The target was a carrier domain-containing protein from Rhodobacterales.

Target sequence: MKSVRSVVIDALDSTIGIRSNPVFFDALTEGRDIELVALEVDSLTRFETLMQIEEALDIEIDDDEMMAQETLDGLIRYVEALAGRTAEVDA

Starting nanobody binder, numbered sequentially: QVQLQESGGGLVQAGGSLTLSCAVSGLTSDRSYSGWFRQAPGKEREFVAAILWRGGRTYYTDSVKGRFTISRDNAKNTVFLQMNSLKPEDTAVYYCAAGVLVRTGDGTPRRIEYYWGQGTQVTVSS

Computed backbone of the complex, before any changes:
């Protein structure tokens, strides 16, 4: 079963090769956060990443709210809230 | 088989407007987008605009924001690019495109397959 974190990172790996960049790979393996501006994604890369996350989780992501996230962990938490509506109730 | 056919290209004066159309057939996945790329002589093909099938959200490259509008008529499987306030630097061959999310192996990693039309020439004279 894939976590939201895994889905988001897989989408970024597909579009920008985040795991192939040594700086980002080290942060990911050590559990450190990443500033989203450091990824330097353009609008094509952004909407393709968004599309992959939406497909994997069967959700709709508001592009403006995605753009408002400053860090990878922030984005993951935002996507978790969208996907895990029923999980919030179960807690 | 995904097929894309552009129309509506032509010669227009600077400041003018033009509408491109793209007939899309064979696209069965709603995990996809339709869009436009363009290529000027001696330059790399560049992204212009896209519209997601699911949700209908739109995206634009910075140089066309506020001037170009992408839209879709679902009943006719047609995608449009309304181009306003045209400039000579908009001169290019415009390609209709589709990007389709496909699974690889047991679903990871995913990739996007691209399909292209043959292009339509847009020429903006001063």
């Amino acid at each position: 079963m894939k976590s939201v974190r895994s889905v988001v990172i897989d989408a970024l790996d597909s579009t920008i090769g985040i795991r192939s960049n040594p700086v980002f790979f080290d942060a990911l393996t050590e559990g450190r956060d990443i500033e989203l501006v450091a990824l330097e994604v353009d609008s094509l890369t952004r909407f393709e990443t968004l599309m992959q996350i939406e497909e994997a989780l069967d959700i709709e992501i508001d592009d403006d709210e995605m753009m408002a996230q400053e860090t990878l962990d922030g984005l993951i938490r935002y996507v978790e809230a969208l996907a895990g509506r029923t999980a919030e109730v179960d807690a | 088989q995904v097929q894309l056919q552009e129309s509506g290209g032509g010669l227009v004066q600077a400041g003018g407007s033009l509408t491109l159309s793209c007939a899309v057939s064979g696209l069965t996945s709603d995990r996809s987008y339709s869009g436009w790329f363009r290529q000027a002589p001696g330059k790399e093909r560049e992204f212009v605009a896209a519209i997601l099938w699911r949700g209908g959200r739109t995206y634009y490259t910075d140089s066309v924001k506020g001037r170009f509008t992408i839209s879709r008529d679902n009943a006719k499987n047609t995608v449009f690019l309304q181009m306003n306030s045209l400039k000579p630097e908009d001169t290019a061959v415009y390609y209709c495109a589709a990007g389709v999310l496909v699974r690889t192996g047991d679903g990871t990693p995913r990739r996007i397959e691209y399909y292209w039309g043959q292009g339509t020439q847009v020429t903006v004279s001063s």

All structures and binding outcomes were computed, and none was measured.

## Mutant 1

The binder's mutations were R to N at positions 57 (CDR2) and 103 (CDR3), and I to N at position 112 (CDR3). The arginines had formed salt bridges with target E54 and E55, respectively, and I112 had contacted target E48 and M51. The mutant was predicted to underperform the starting design. It could not be placed reliably, perhaps because asparagine supplied neither positive charge nor a hydrophobic surface.

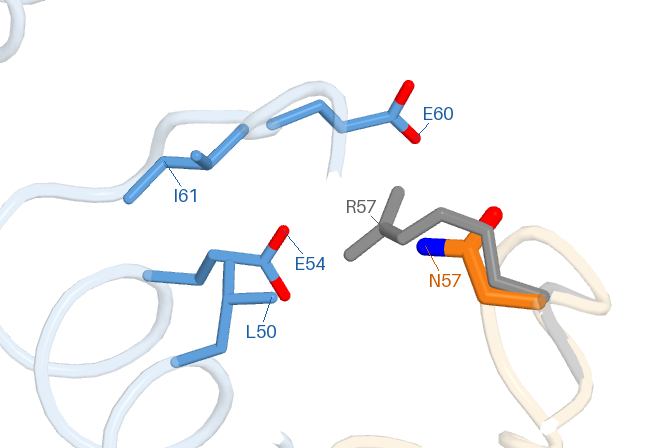
R to N at position 57, overlaid on the earlier pose near target E54, with the old side chain gray, the new orange and target residues blue. The close-ups each come from a single predicted structure, whose polar contacts are dashed; the text counts only contacts that most of the models share.

## Mutant 2

Y to F at position 33 (CDR1) accompanied P to S at position 109 (CDR3). Y33 had touched target F47, E48 and M51, hydrogen-bonding to E48, while P109 had no stable contact. The predicted outcome was a gain of affinity, making this the current lead. F33 kept only target F47 and M51, S109 remained free, and the binder's framework F47 reached target S43. Phenylalanine may have suited this hydrophobic patch, although neither mutation was tested alone.

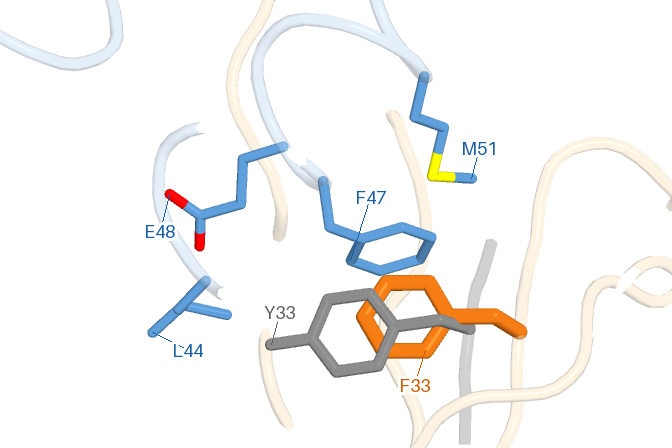
Y to F at position 33, with target F47, E48 and M51.

## Mutant 3

F to H at position 33 and R to S at position 57 replaced a ring against target F47 and M51 and a hydrogen bond to target I61's backbone. The pair was a predicted downgrade to binding. Placement was uncertain, but histidine's polarity or serine's short reach could have been responsible.

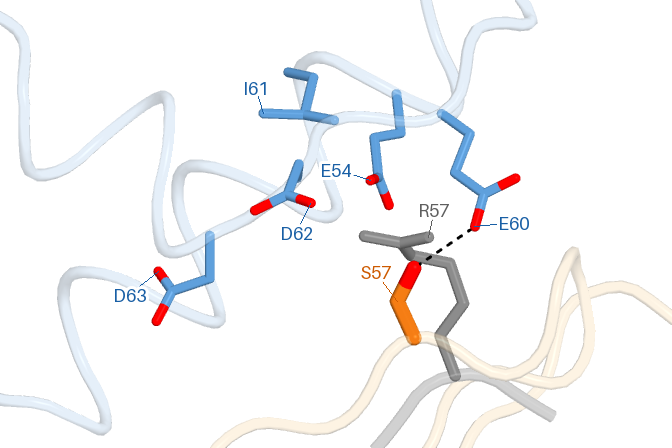
R to S at position 57, near target E60, I61 and D62.

## Mutant 4

Y to R at position 59 (CDR2) came with I to V at position 112. Y59 had rested against target F47, L50 and D63, and I112 against target E48. According to the model, these mutations likely diminished binding greatly. No dependable complex emerged, and arginine may have poorly replaced a ring beside hydrophobic residues.

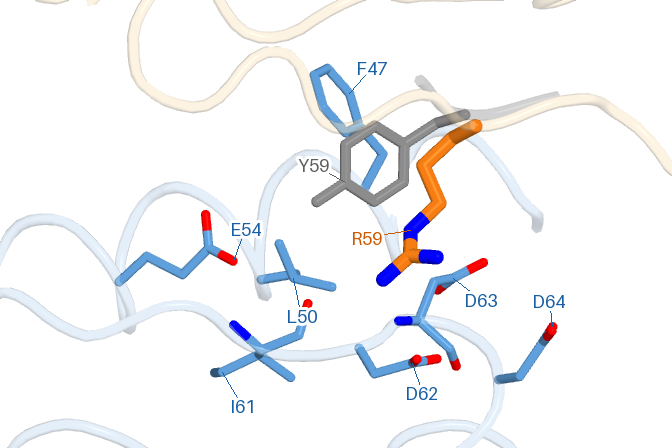
Y to R at position 59, overlaid on the earlier pose near target F47, L50 and D63.

## Mutant 5

CDR3 received L to F at position 101, R to K at position 110 and Y to S at position 114. L101 had touched target Q52 and E55, and Y114 had hydrogen-bonded to target E48. R110 had contacted target S14 and A56 and paired with E55, near the like-charged K2. The binder was predicted to fall far below the current lead. Its position was unresolved, and preserving the charge at 110 evidently did not protect the combination.

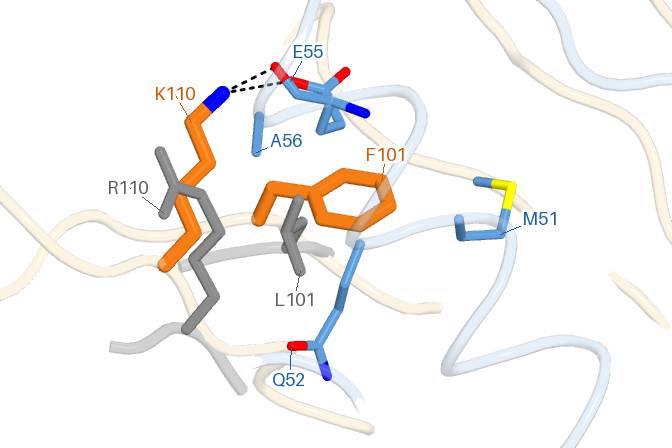
R to K at position 110 and L to F at position 101, near target Q52, E55 and A56.

## Mutant 6

Y to W at position 59 and L to K at position 101 altered residues touching target F47, L50 and D63, and Q52 and E55, respectively. A large loss of affinity was predicted. Without a reliable structure, tryptophan's bulk and the loss of leucine's packing both remained possible causes.

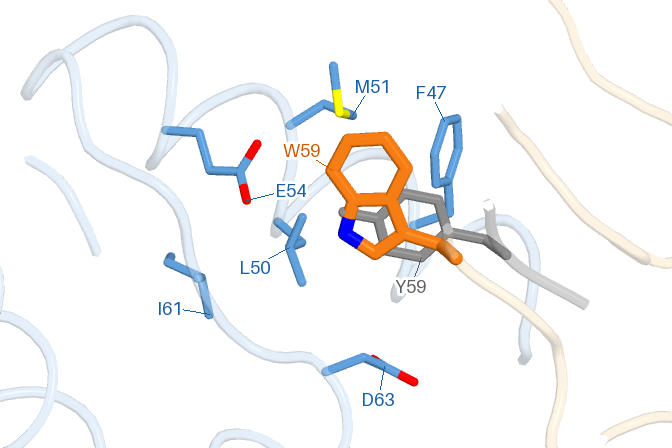
Y to W at position 59, near target F47, L50 and D63.

## Mutant 7

F to V at position 33 was paired with R to S at position 111 (CDR3). F33 had lain against target F47 and M51, whereas R111 only grazed target S14. This amounted to a computed downgrade to binding. The pose was uncertain, and valine may have been too small to cover the patch.

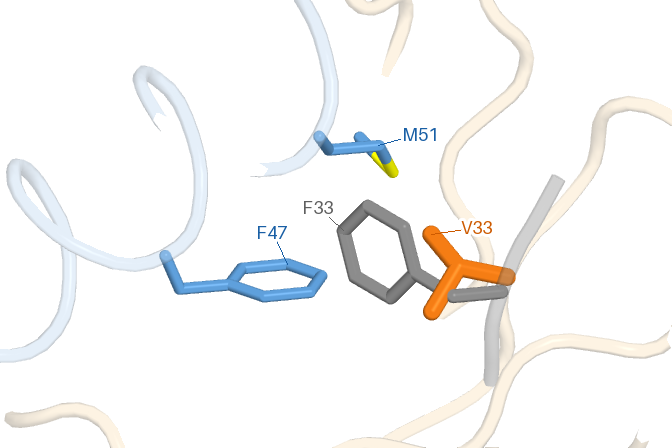
F to V at position 33, with target F47 and M51.

## Mutant 8

S to M at position 32 (CDR1) and I to Y at position 112 enlarged residues that had brushed target M51 and contacted target E48, respectively. Modelling suggested diminished binding. No trustworthy arrangement was found, so crowding was only a possible explanation.

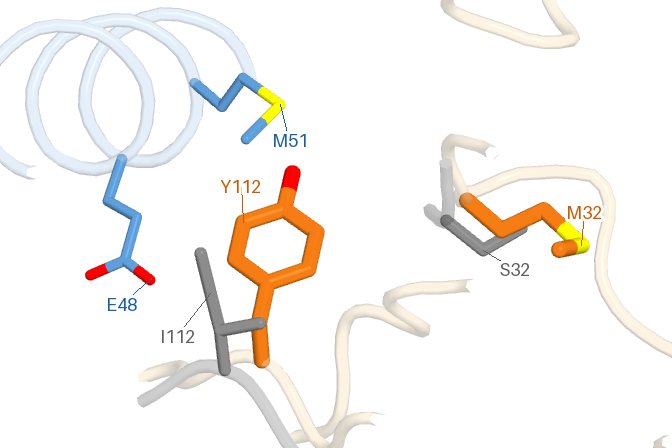
I to Y at position 112 and S to M at position 32, near target E48 and M51.

## Mutant 9

The mutations were L to F at position 52 (CDR2) and I to P at position 112. L52 had touched target F47 and M51, and I112 target E48. The binder was predicted to roughly match the current lead, which was retained. Both replacements kept those contacts, and P112 added target M51. Binder S109 reached target Q52 and R111 paired with target E48, while R110 lost packing against target E55. Both sites apparently tolerated these nonpolar alternatives.

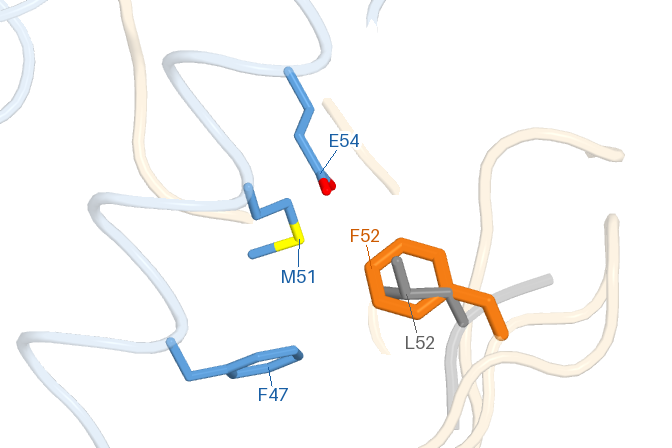
L to F at position 52, with target F47 and M51.

## Mutant 10

S to L at position 32 and Y to I at position 114 replaced a marginal contact with target M51 and a hydrogen bond to target E48. The prediction was a loss of affinity. L32 and I114 lay against those same partners, but isoleucine could not hydrogen-bond through its side chain. Among other shifts, binder R31, F47 and L52 lost packing contacts and binder E44 approached the like-charged target D42, which may also have contributed.

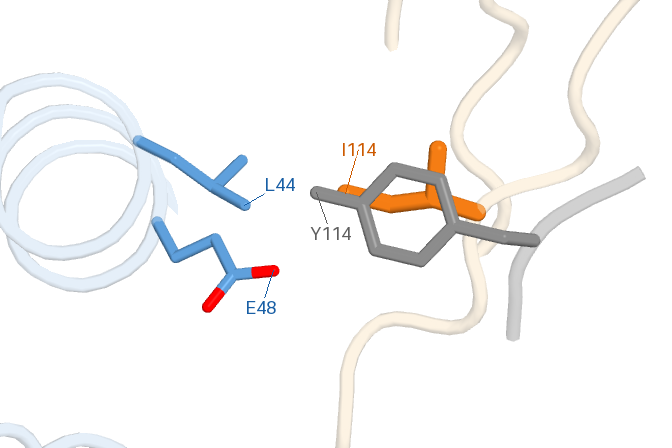
Y to I at position 114, near target L44 and E48.

## Mutant 11

CDR2 received R to L at position 54 and R to I at position 57. R54 had skimmed target D58, and R57 had hydrogen-bonded to target I61's backbone. The result was a severe downgrade in modelled binding. Contacts could not be assigned, but removing two positive charges beside an acidic loop was a plausible cause.

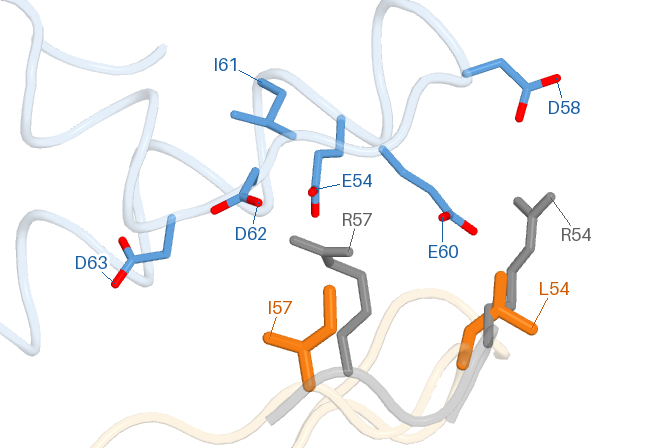
R to I at position 57 and R to L at position 54, near target D58, E60, I61 and D62.

## Mutant 12

L to S at position 52, R to G at position 110 and Y to T at position 114 shortened three side chains. L52 had contacted target F47 and M51, R110 target S14, E55 and A56, and Y114 target E48. The model indicated that binding likely weakened sharply. It settled on no clear pose, possibly because so much contact surface was removed.

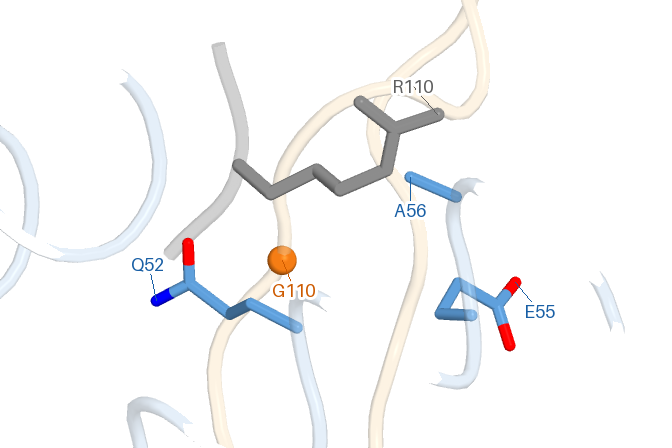
R to G at position 110, near target Q52, E55 and A56.

## Mutant 13

CDR2 received A to Y at position 50, L to F at position 52 and R to D at position 54. A50 had touched target F47, L52 target F47 and M51, and R54, faintly, target D58. The binder was predicted to underperform the current lead badly and could not be positioned with confidence. Because mutant 9 had tolerated F52, crowding by Y50 or repulsion between D54 and the acidic loop seemed likelier causes.

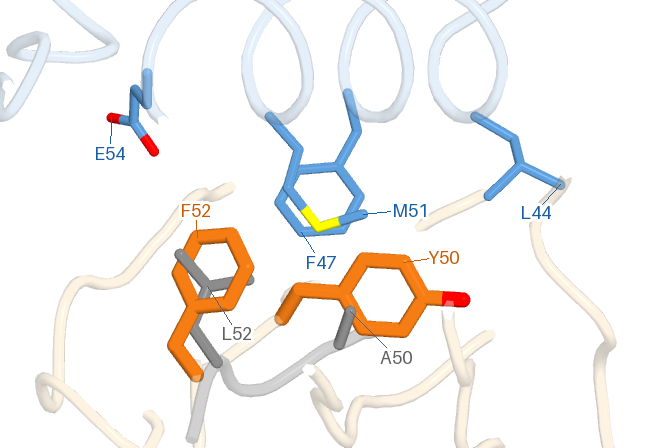
L to F at position 52 and A to Y at position 50, near target F47 and M51.

## Mutant 14

The mutations were A to V at position 50, R to S at position 54 and Y to R at position 114. The old residues had touched target F47, grazed D58 and hydrogen-bonded to E48, respectively. Predicted affinity fell. V50 kept its contact, S54 had no stable partner, and R114 touched target L44 and formed a salt bridge with E48. Binder I112 gained target M51, while Y59 lost target L50. The new salt bridge apparently did not offset the losses.

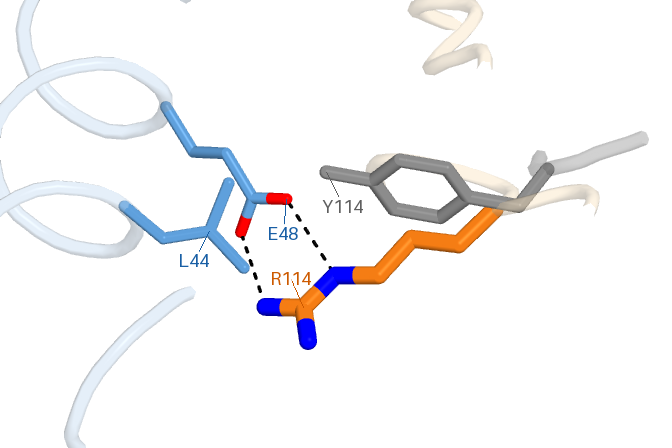
Y to R at position 114, with target L44 and E48.

## Mutant 15

S to A at position 34 (CDR1) joined L to K at position 52 and R to I at position 110. S34 had no stable contact, L52 had touched target F47 and M51, and R110 had engaged target S14, E55 and A56, near K2. The combination was a predicted upgrade to binding and became the current lead.

A34 remained free. K52 kept target M51 and formed salt bridges with E54 and E60, while I110 lay against target Q52, E55 and A56. Binder R31 gained packing with target E54 and a salt bridge with D58. Better charge pairing and relief of repulsion near target K2 may both have helped, but their effects were not separated.

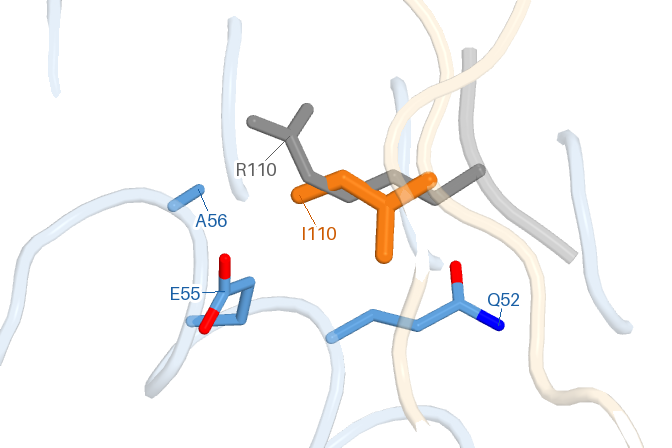
R to I at position 110, with target Q52, E55 and A56.

## Mutant 16

G to N at position 55 (CDR2) accompanied T to S at position 108 (CDR3). G55 had lacked a stable partner, and T108 had made a backbone hydrogen bond with target K2. From the model, the pair likely enhanced binding, and it became the current lead. S108 preserved that bond, while N55 added one to target E60, a plausible but unisolated source of the gain.

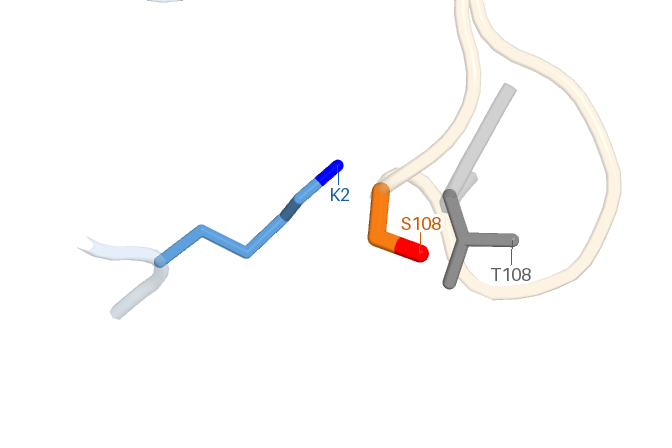
T to S at position 108, with target K2.

## Mutant 17

The mutations were F to Y at position 33, R to V at position 54 and Y to G at position 114. F33 had contacted target F47 and M51, R54 had paired with target E60, and Y114 had hydrogen-bonded to target E48. The binder was predicted to underperform the current lead. Y33 kept both contacts, but V54 and G114 held none. The pose shifted, and binder R31 lost its salt bridges with target D58 and E60. Weaker anchoring to acidic residues was a likely reason.

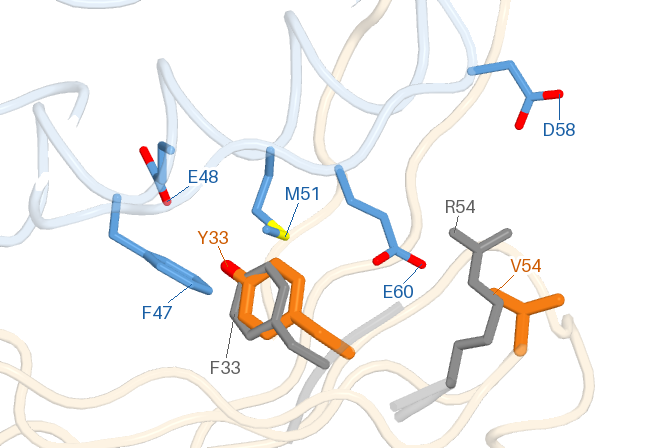
F to Y at position 33 and R to V at position 54, near target F47, M51, D58 and E60.

## Final design and target preferences

Mutant 16 was the best design, carrying the mutations of mutants 2, 15 and 16. It was predicted to bind far better than the starting design, with moderate confidence in its interface.

Final sequence: QVQLQESGGGLVQAGGSLTLSCAVSGLTSDRSFAGWFRQAPGKEREFVAAIKWRNGRTYYTDSVKGRFTISRDNAKNTVFLQMNSLKPEDTAVYYCAAGVLVRTGDGSSIRIEYYWGQGTQVTVSS

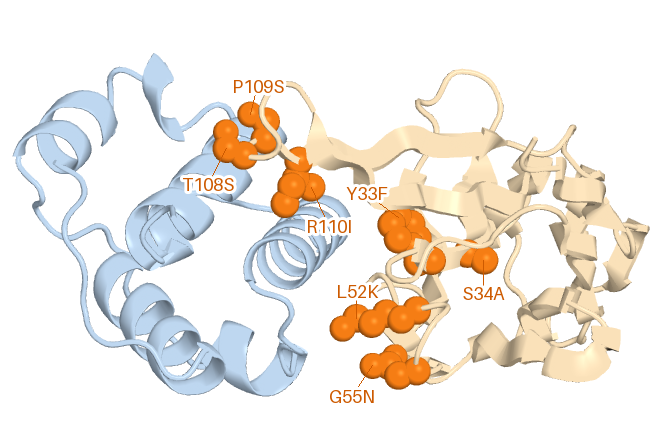
The final complex, with the target pale blue, the binder pale orange and mutated side chains as orange spheres.

The predictions favored hydrophobic cover for target L44, F47 and M51, supplied by binder F33, F37, F47, A50 and Y59. Around target E54, E55, D58, E60 and D62, they favored positive side chains (binder R31, K52, R54, R57 and R103) and a hydrogen-bond donor (N55). In CDR3, they favored aliphatic L101 and I110 against target Q52 and E55, isoleucine or proline at 112, and Y114 hydrogen-bonding to target E48.

Because mutations were always combined, the cautions were tentative. The predictions argued against small or polar residues at binder position 33, bulk at 50, and replacing R54, R57, Y59, L101 or Y114.